The target is a LytTR family transcriptional regulator from Chitinophagaceae, possibly just one domain of the protein. The site is a patch of strands and loops where hydrophobic side chains lie among polar and charged ones, and the binder is a nanobody.

Target sequence: MLKPFFVYQNKILIRINPEELVCLVAEKNYTKLFLTHKRYYLVRSTLTGILKKLPPEMFIKVHRAYAVSIFFMDKVDRDQLEIGGQSVPISRRYYTSVIEQLNIIE

Starting nanobody: QVQLVEYGGGSVQAGGYLRLSCVASGSLSGFFWAGWYRQAPGKERELVASIDKGGITDYADSVKGRFTISRDNAKNTVYLQMNSLKPEDTAVYYCAANGVLQPDEDYWGQGTQVTVSS

The predicted pose of the binder on its target:
């Protein structure tokens, strides 16, 4: 069972189960955490900082501004992936690392 | 551009059944989340049932055990099976969908009337 993590929203701690976290998107002043069921949270922390609190085998940084849950990745191409039916970029810098983190059957 | 169209509304006696369909004009596979809302006269629109692309569902307490949402991405359709209907289920039912990265940018159908008489 995965340990939940907590984020502040308006000075109240909100519990988040990692299994419900789909995608993280870095913005200037916060990181957006997109979850199942139309939920999202704005967290005043860096993408890298948040990832240190998450299971490293579940979340892959694919771009300086994007990290994604492997459980919601549908397709992975050289310069983009599909997550939840939507396209997210993979920067060239991260492509090799992304492929190395996937369980690929050849 | 995606449009949603609801089908299957109508009038039924209490205890009856209806199945609503929501058909997308474009690909439903581009929508992570889909749901059914309802709005009775003089009341606020409320979420009745939802389903994400992975098949995870959620239901309002008032319909649990009676309503079932399902999704067929190949047919671009979301269904709401409504069993054991009650007069308080009378409302206009709306289909809605959005992408995972745009949870506040819903696409809406125009609604279908469901009337349950005692």
């Amino acid at each position: 069972m995965l340990k939940p993590f907590f984020v502040y929203q308006n000075k109240i701690l909100i519990r988040i189960n990692p299994e419900e976290l789909v995608c993280l998107v870095a913005e200037k002043n916060y990181t957006k955490l997109f979850l199942t069921h139309k939920r999202y949270y704005l967290v005043r922390s860096t993408l890298t900082g948040i990832l240190k609190k998450l299971p490293p085998e579940m979340f892959i940084k694919v771009h300086r501004a994007y990290a994604v849950s492997i459980f919601f990745m549908d397709k992975v191409d050289r310069d983009q992936l599909e997550i939840g039916g939507q396209s997210v970029p993979i920067s060239r810098r991260y492509y090799t690392s992304v492929i190395e983190q996937l369980n690929i059957i050849e | 551009q995606v449009q949603l169209v609801e089908y299957g509304g109508g009038s039924v006696q209490a205890g009856g059944y209806l199945r609503l369909s929501c058909v997308a004009s474009g690909s439903l596979s581009g929508f992570f989340w889909a749901g059914w809302y309802r709005q009775a006269p003089g009341k606020e629109r409320e979420l009745v049932a939802s389903i994400d692309k992975g098949g995870i569902t959620d239901y309002a307490d008032s319909v649990k055990g009676r309503f079932t949402i399902s999704r067929d991405n190949a047919k671009n359709t979301v269904y709401l099976q409504m069993n054991s209907l009650k007069p308080e289920d009378t409302a206009v039912y709306y289909c809605a969908a959005n992408g995972v990265l745009q949870p506040d940018e819903d696409y809406w159908g125009q609604g279908t009337q469901v009337t349950v008489s005692s």

All structures and outcomes here come from computation, not from experiment. Numbering runs sequentially along each chain, without an antibody scheme. Each round mutates the nanobody and is compared with the baseline, the best design so far.

At the outset, the nanobody's CDR1 lies against the target's Val22, Thr36, His37, Lys38, Phe72 and Gly84. CDR2 reaches the target's His37, Asp74 and Gly84, while CDR3 spans its Val22, Cys23, Phe34, Lys38, Tyr40 and Gln86.

Round 1. What happens with glutamate in place of Leu101 and leucine in place of Pro103, both in CDR3?

Result: The variant scores far below the baseline and has no reliable binding pose. Leu101 rests against the target's Cys23, Phe34 and Gln86, and Pro103 against its Phe34, Lys38 and Tyr40. A charge on this largely hydrophobic surface could be costly, as could losing proline's rigidity, but the two effects cannot be separated.

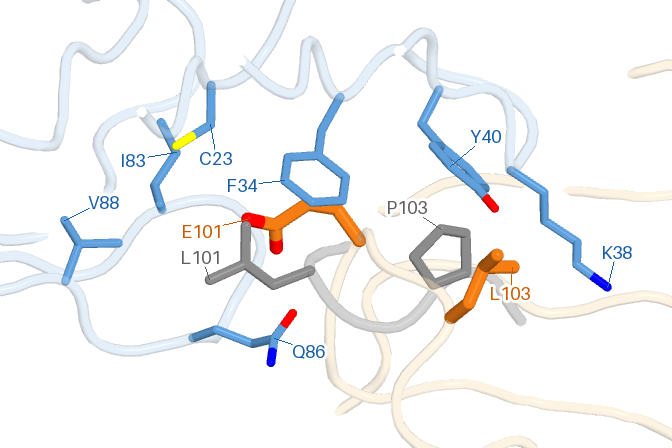
Glu101 and Leu103 overlaid on the earlier pose near the target's Cys23, Phe34 and Tyr40, with old side chains gray, new ones orange and target residues blue. The close-ups each come from a single predicted structure, whose polar contacts are dashed; the discussion ignores those that don't recur across predictions.

Round 2. How does the design fare with alanine in place of Ser29 and histidine in place of Phe32 in CDR1, plus leucine in place of Asp104 in CDR3?

Result: It scores far below the baseline, and its placement is uncertain. Ser29 has no steady contact, but Phe32 nestles among the target's Val22, Thr36, Phe72 and Gly84, where histidine would be more polar. Leucine also cannot keep Asp104's hydrogen bond to the target's Tyr40.

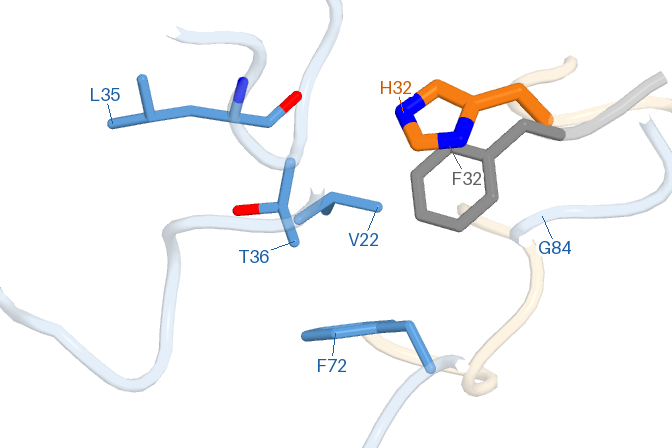
His32 overlaid on the earlier pose, beside the target's Val22, Thr36 and Phe72.

Round 3. What follows from tyrosine in place of Phe32, with alanine in place of Gly99 and threonine in place of Val100 in CDR3?

Result: The design scores far below the baseline, with no dependable pose. Tyrosine and threonine each bring a hydroxyl to a position that touches the target's nonpolar Val22, which may be unfavorable. Gly99 only grazes the target's Gln86, and alanine's part is unknown.

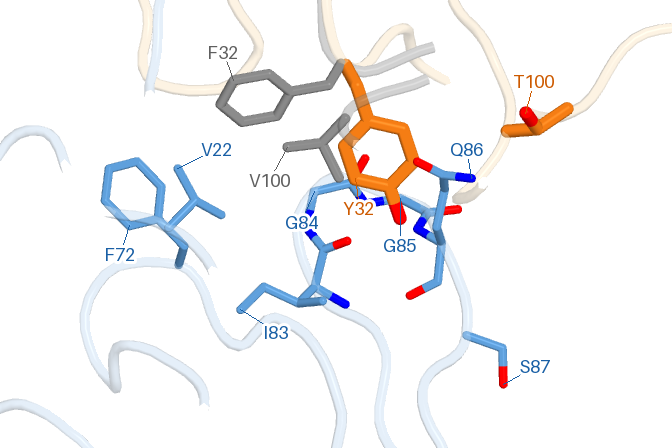
Tyr32 and Thr100 overlaid on the earlier pose, near the target's Val22, Phe72 and Gln86.

Round 4. What about valine in place of Phe32 and phenylalanine in place of Gly99?

Result: This pair scores far below the baseline and yields no convincing complex. Valine is hydrophobic but may be too short to span the target's Val22, Thr36 and Phe72. The new ring at 99, near the target's Gln86, could also contribute.

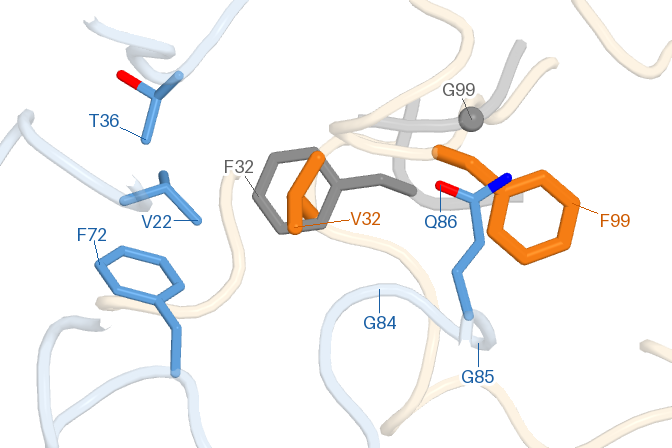
Val32 and Phe99 with the target's Val22, Phe72 and Gln86.

Round 5. What does lysine in place of Asp58 do in CDR2?

Result: The mutation scores above the baseline and is carried forward. Asp58 only brushes the target's His37, whereas lysine's longer chain lies against it. The nanobody's Asp52 also gains contact with that histidine, including hydrogen bonds to it and its backbone. A closer fit around His37 probably explains the gain.

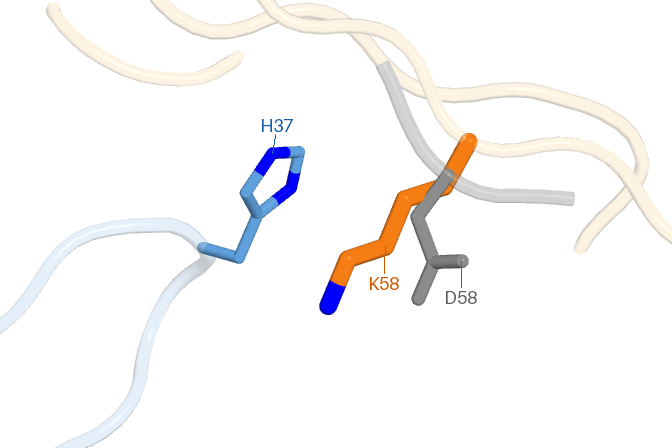
Lys58 in place of aspartate, beside the target's His37.

Round 6. What comes of histidine in place of Phe32, glutamate in place of Asp52 in CDR2, and proline in place of Asp106 in CDR3?

Result: Together they score far below the Lys58 baseline, leaving the pose unresolved. Besides altering the ring at 32, they lengthen the side chain that bonds to the target's His37 and remove Asp106's salt bridge to the target's Lys38. Any of these could be responsible.

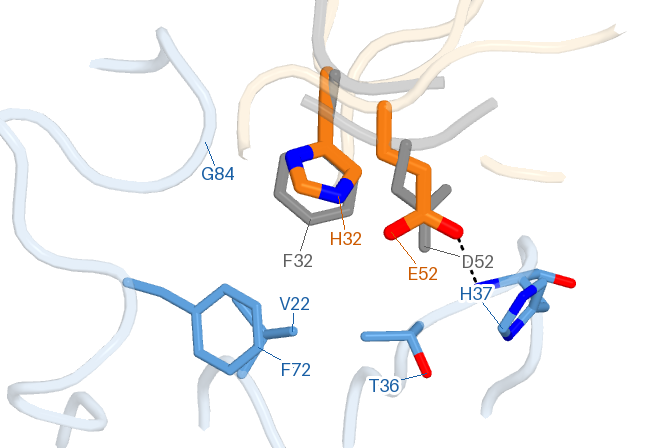
His32 and Glu52 with the target's Val22, Thr36, His37 and Phe72.

Round 7. How do alanine in place of Gly30 in CDR1, glutamate in place of Phe32 and alanine in place of Asp52 compare?

Result: The combination scores far below the baseline, and no trustworthy pose emerges. Gly30 only skims the target's Gly84 to Gln86. Likelier causes are the charge at 32, facing the target's Val22 and Phe72, and the loss of the carboxylate that bonds to its His37.

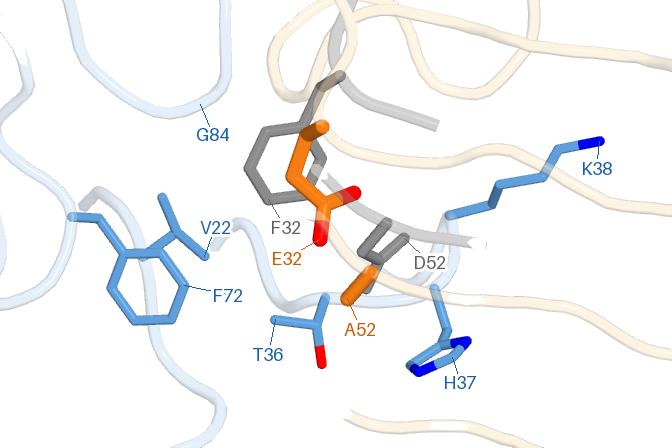
Glu32 and Ala52 with the target's Val22, His37 and Phe72.

Round 8. What is the effect of leucine in place of Val100?

Result: It scores level with the baseline and is not kept. Leucine preserves valine's contact with the target's Val22 and backbone hydrogen bond to Gln86, and also reaches Ile83. Losses elsewhere may offset this: Phe32 leaves the target's Phe72, Asp52 loses a hydrogen bond to the target's His37, and Lys53 loses its salt bridge to the target's Asp74.

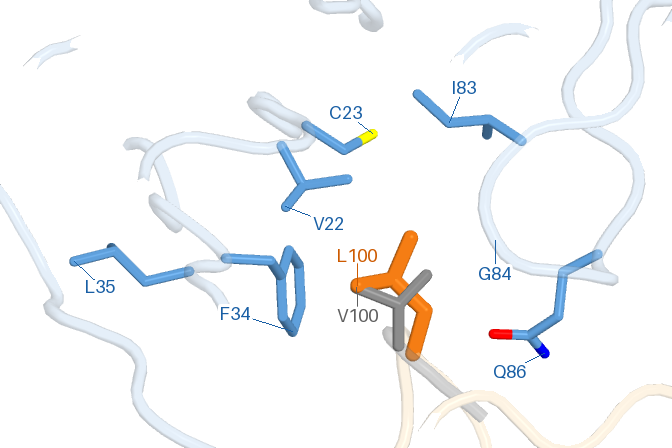
Leu100 among the target's Val22, Ile83 and Gln86.

Round 9. What happens with arginine in place of Leu28 in CDR1, asparagine in place of Phe32 and aspartate in place of Leu101?

Result: With all three, the design scores far below the baseline and cannot be placed with confidence. Leu28 has no lasting contact. The other mutations put short polar groups where hydrophobic ones meet the target's Val22, Phe72, Cys23 and Phe34, plausibly a poor match.

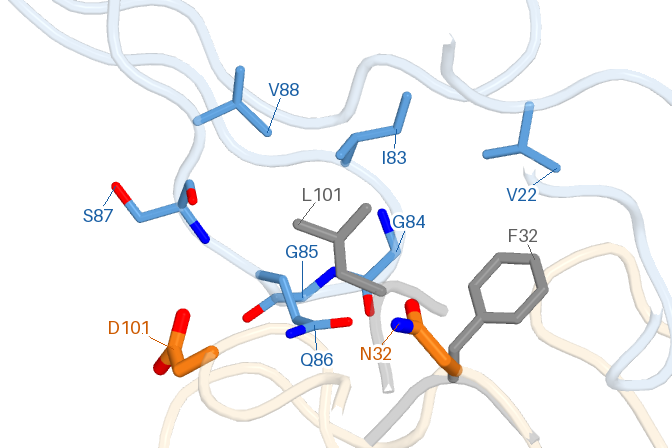
Asn32 and Asp101 overlaid on the earlier pose, near the target's Val22, Ile83 and Val88.

Round 10. What about tyrosine in place of Gly30, leucine in place of Thr57 in CDR2, and glutamine in place of Asn98 in CDR3?

Result: This variant scores far below the baseline, with its position on the target in doubt. Asn98 leans on the target's Lys38, while Gly30 and Thr57 make only glancing contacts. Each new side chain is larger, but the contacts do not explain the drop.

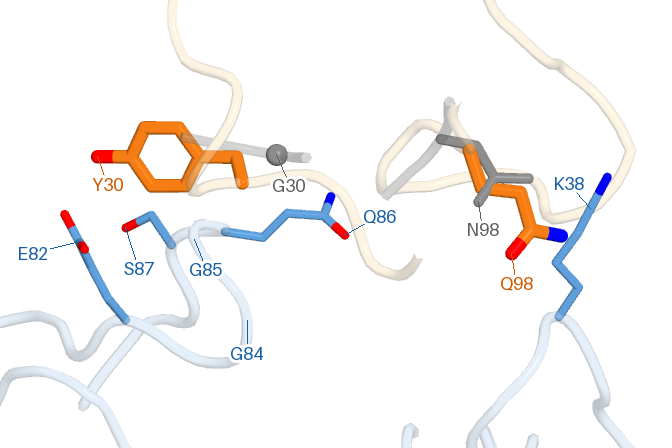
Tyr30 and Gln98 overlaid on the earlier pose, near the target's Lys38, Gly84 and Gln86.

Round 11. How does tyrosine in place of Phe32 fare alongside leucine in place of Asp104?

Result: The pair scores far below the baseline and lacks a reliable pose. The added hydroxyl may not fit by the target's Val22 and Phe72, and leucine gives up the hydrogen bond to its Tyr40. Neither mutation is tested alone, so the cause stays open.

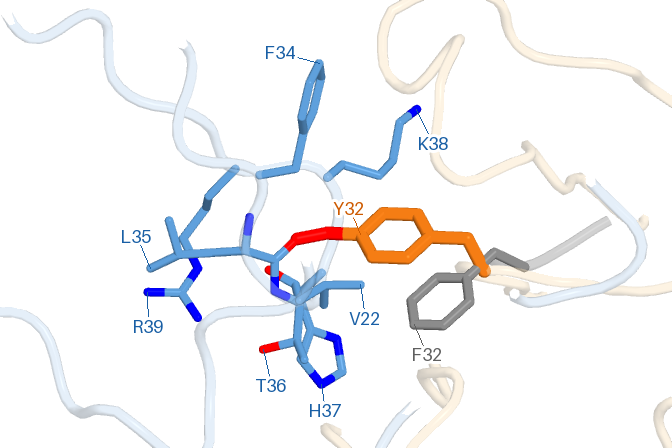
Tyr32 with the target's Val22, Phe34 and Thr36.

Round 12. What does valine in place of Asp106 do?

Result: This single mutation scores far below the baseline, and the pose becomes uncertain. Aspartate forms a salt bridge with the target's Lys38, which uncharged valine cannot do. That charge pair probably helps anchor CDR3.

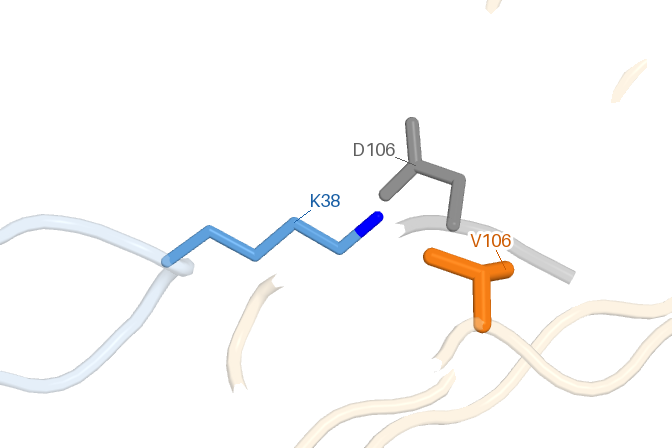
Val106 in place of aspartate, with the target's Lys38.

Round 13. How does isoleucine in place of Phe32 compare?

Result: Isoleucine scores far below the baseline, giving no dependable complex. Here position 32 changes alone, and hydrophobicity by itself appears insufficient. The target's Val22, Thr36, Phe72 and Gly84 seem to suit a flat, nonpolar ring, a reading that fits the other replacements at this position.

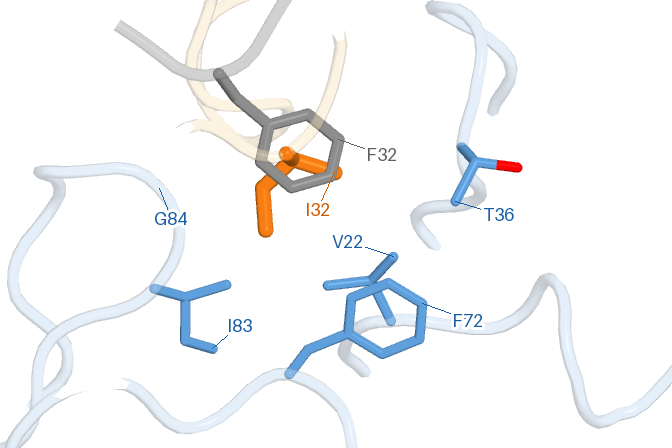
Ile32 with the target's Val22, Thr36, Phe72 and Gly84.

Round 14. What follows from arginine in place of both Gly30 and Gly99, with leucine in place of Val100?

Result: The trio scores far above the baseline, and all three mutations are kept. Arg99 lies along the target's Gln86, which glycine hardly reaches, and Leu100 adds contact with the target's Ile83. Arg30, like glycine, only skims the target. Asn98 gains a hydrogen bond to the target's Lys38, though Asp52 and Lys53 lose the same bonds as in round 8. Since Leu100 alone makes little difference, the gain probably needs one or both arginines.

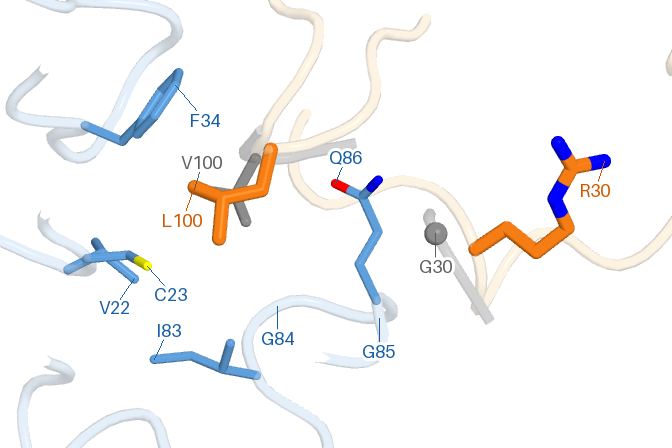
Leu100 and Arg30 with the target's Val22, Ile83, Gly84 and Gln86.

Round 15. What is the effect of aspartate in place of Trp33 in CDR1?

Result: It scores far below the new baseline. Like tryptophan, aspartate touches the target's His37 and Lys38, and it adds hydrogen bonds to their backbone. The nanobody's Ser50 and Ile56 also gain hydrogen bonds to His37, while Asn98 loses its bond to Lys38. These contacts do not account for so large a drop. One possibility is repulsion from the nanobody's Asp52, which also lies near His37.

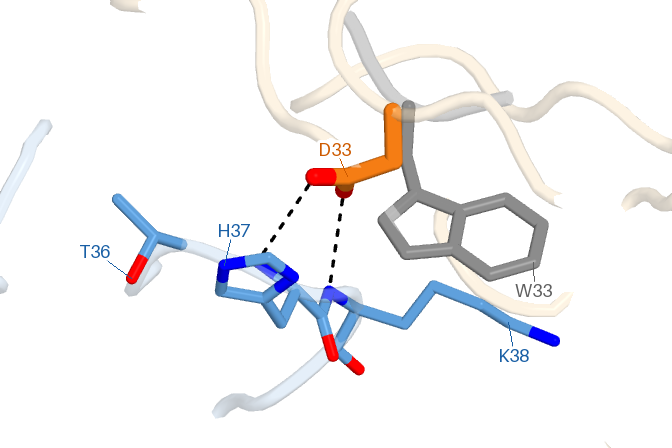
Asp33 in place of tryptophan, beside the target's Thr36, His37 and Lys38.

Round 16. What about serine in place of Lys53 in CDR2?

Result: The variant scores about even with the baseline, which stands. Lysine rests on the target's Gly84 and Gly85, whereas serine just brushes Gly84, and Leu101 loses touch with the target's Cys23. With the salt bridge to the target's Asp74 already absent, lysine may have little to lose here.

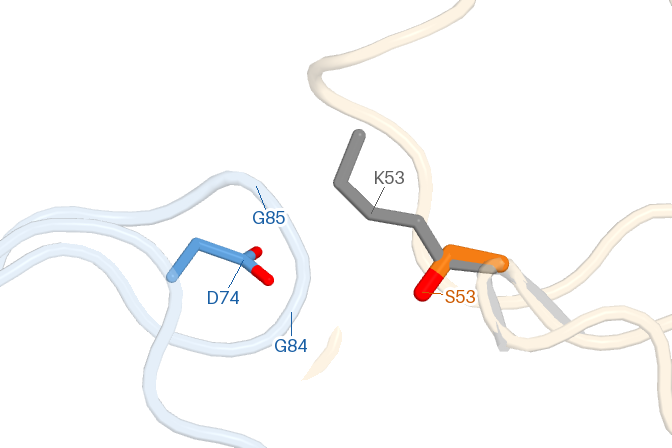
Ser53 in place of lysine, near the target's Asp74, Gly84 and Gly85.

Round 17. What happens with aspartate in place of Trp33 together with threonine in place of Asp52?

Result: This design scores far above the baseline and replaces it. Asp33 again bonds to the backbone of the target's His37 and Lys38, and Thr52 settles against the target's Thr36, which Asp52 by now only grazes. Ser50 bonds to the target's His37, Ile56 meets its Phe72 and Lys53 regains the salt bridge to its Asp74, although Asn98 loses its hydrogen bond.

Only Thr52 distinguishes this design from round 15, so it makes the difference when Asp33 is present. Removing a neighboring negative charge plausibly lets the new hydrogen bonds pay off. Thr52 alone is untested.

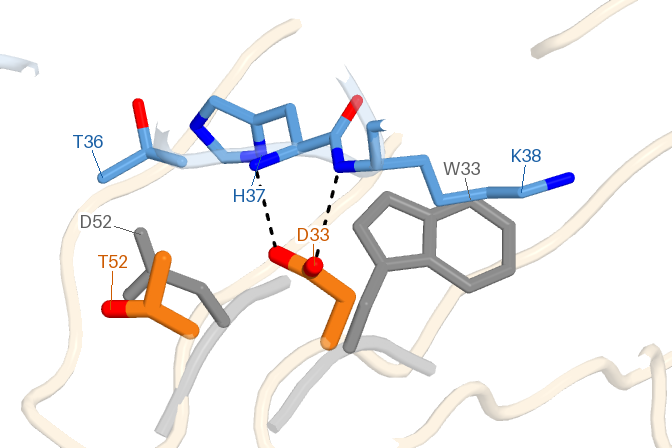
Asp33 and Thr52 with the target's Thr36, His37 and Lys38.

Round 18. What comes of phenylalanine in place of Ser50 in CDR2, glutamate in place of Asp104 and alanine in place of Asp106?

Result: These score far below the baseline, with no credible pose. Phenylalanine cannot keep serine's hydrogen bond to the target's His37, and glutamate may overreach its Tyr40. Alanine removes the salt bridge to the target's Lys38, which round 12 suggests could be enough by itself.

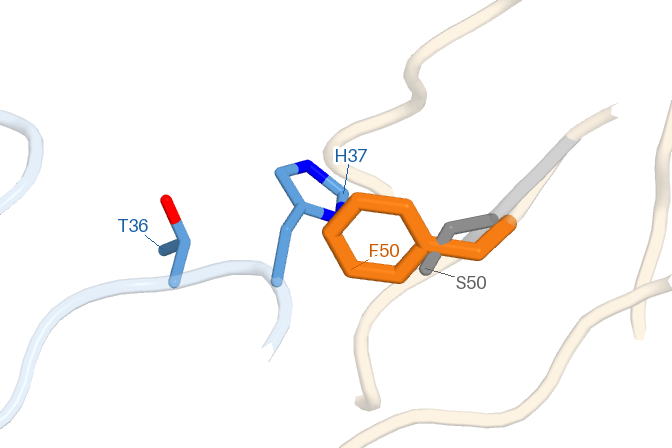
Phe50 overlaid on the earlier pose, beside the target's Thr36 and His37.

The best design overall comes from round 17. It carries Arg30, Asp33, Thr52, Lys58, Arg99 and Leu100, scores far above the starting nanobody and has a confidently predicted interface.

Final nanobody: QVQLVEYGGGSVQAGGYLRLSCVASGSLSRFFDAGWYRQAPGKERELVASITKGGITKYADSVKGRFTISRDNAKNTVYLQMNSLKPEDTAVYYCAANRLLQPDEDYWGQGTQVTVSS

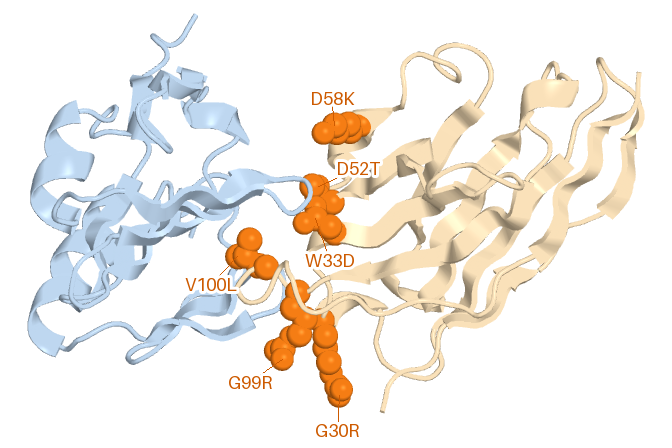
The final complex, with the target pale blue, the nanobody pale orange and side chains that differ from the start as orange spheres.

The predictions favor a binder that covers the target's hydrophobic patches with well-fitted side chains. That means phenylalanine at 32 against the target's Val22 and Phe72, leucine or valine at 100 against its Val22, and Leu101 and Pro103 over its Phe34. Arginines at 30 and 99 are favored as a set with Leu100.

Around the target's His37 and Lys38, the predictions favor Asp33 paired with neutral Thr52, along with Ser50, Lys58 and the salt bridge from Asp106. Asp104 supplies a hydrogen bond to the target's Tyr40, while Gln102 and the backbone at 100 and 101 bond to its Gln86. Position 53 looks more tolerant, at least when its salt bridge is absent.

For predicted binding, the clearest things to avoid are replacing Phe32, removing the charge at 106 and pairing aspartates at 33 and 52. Acidic residues at 101 and changes to Asp104 also look unfavorable, though that evidence comes only from combined mutations.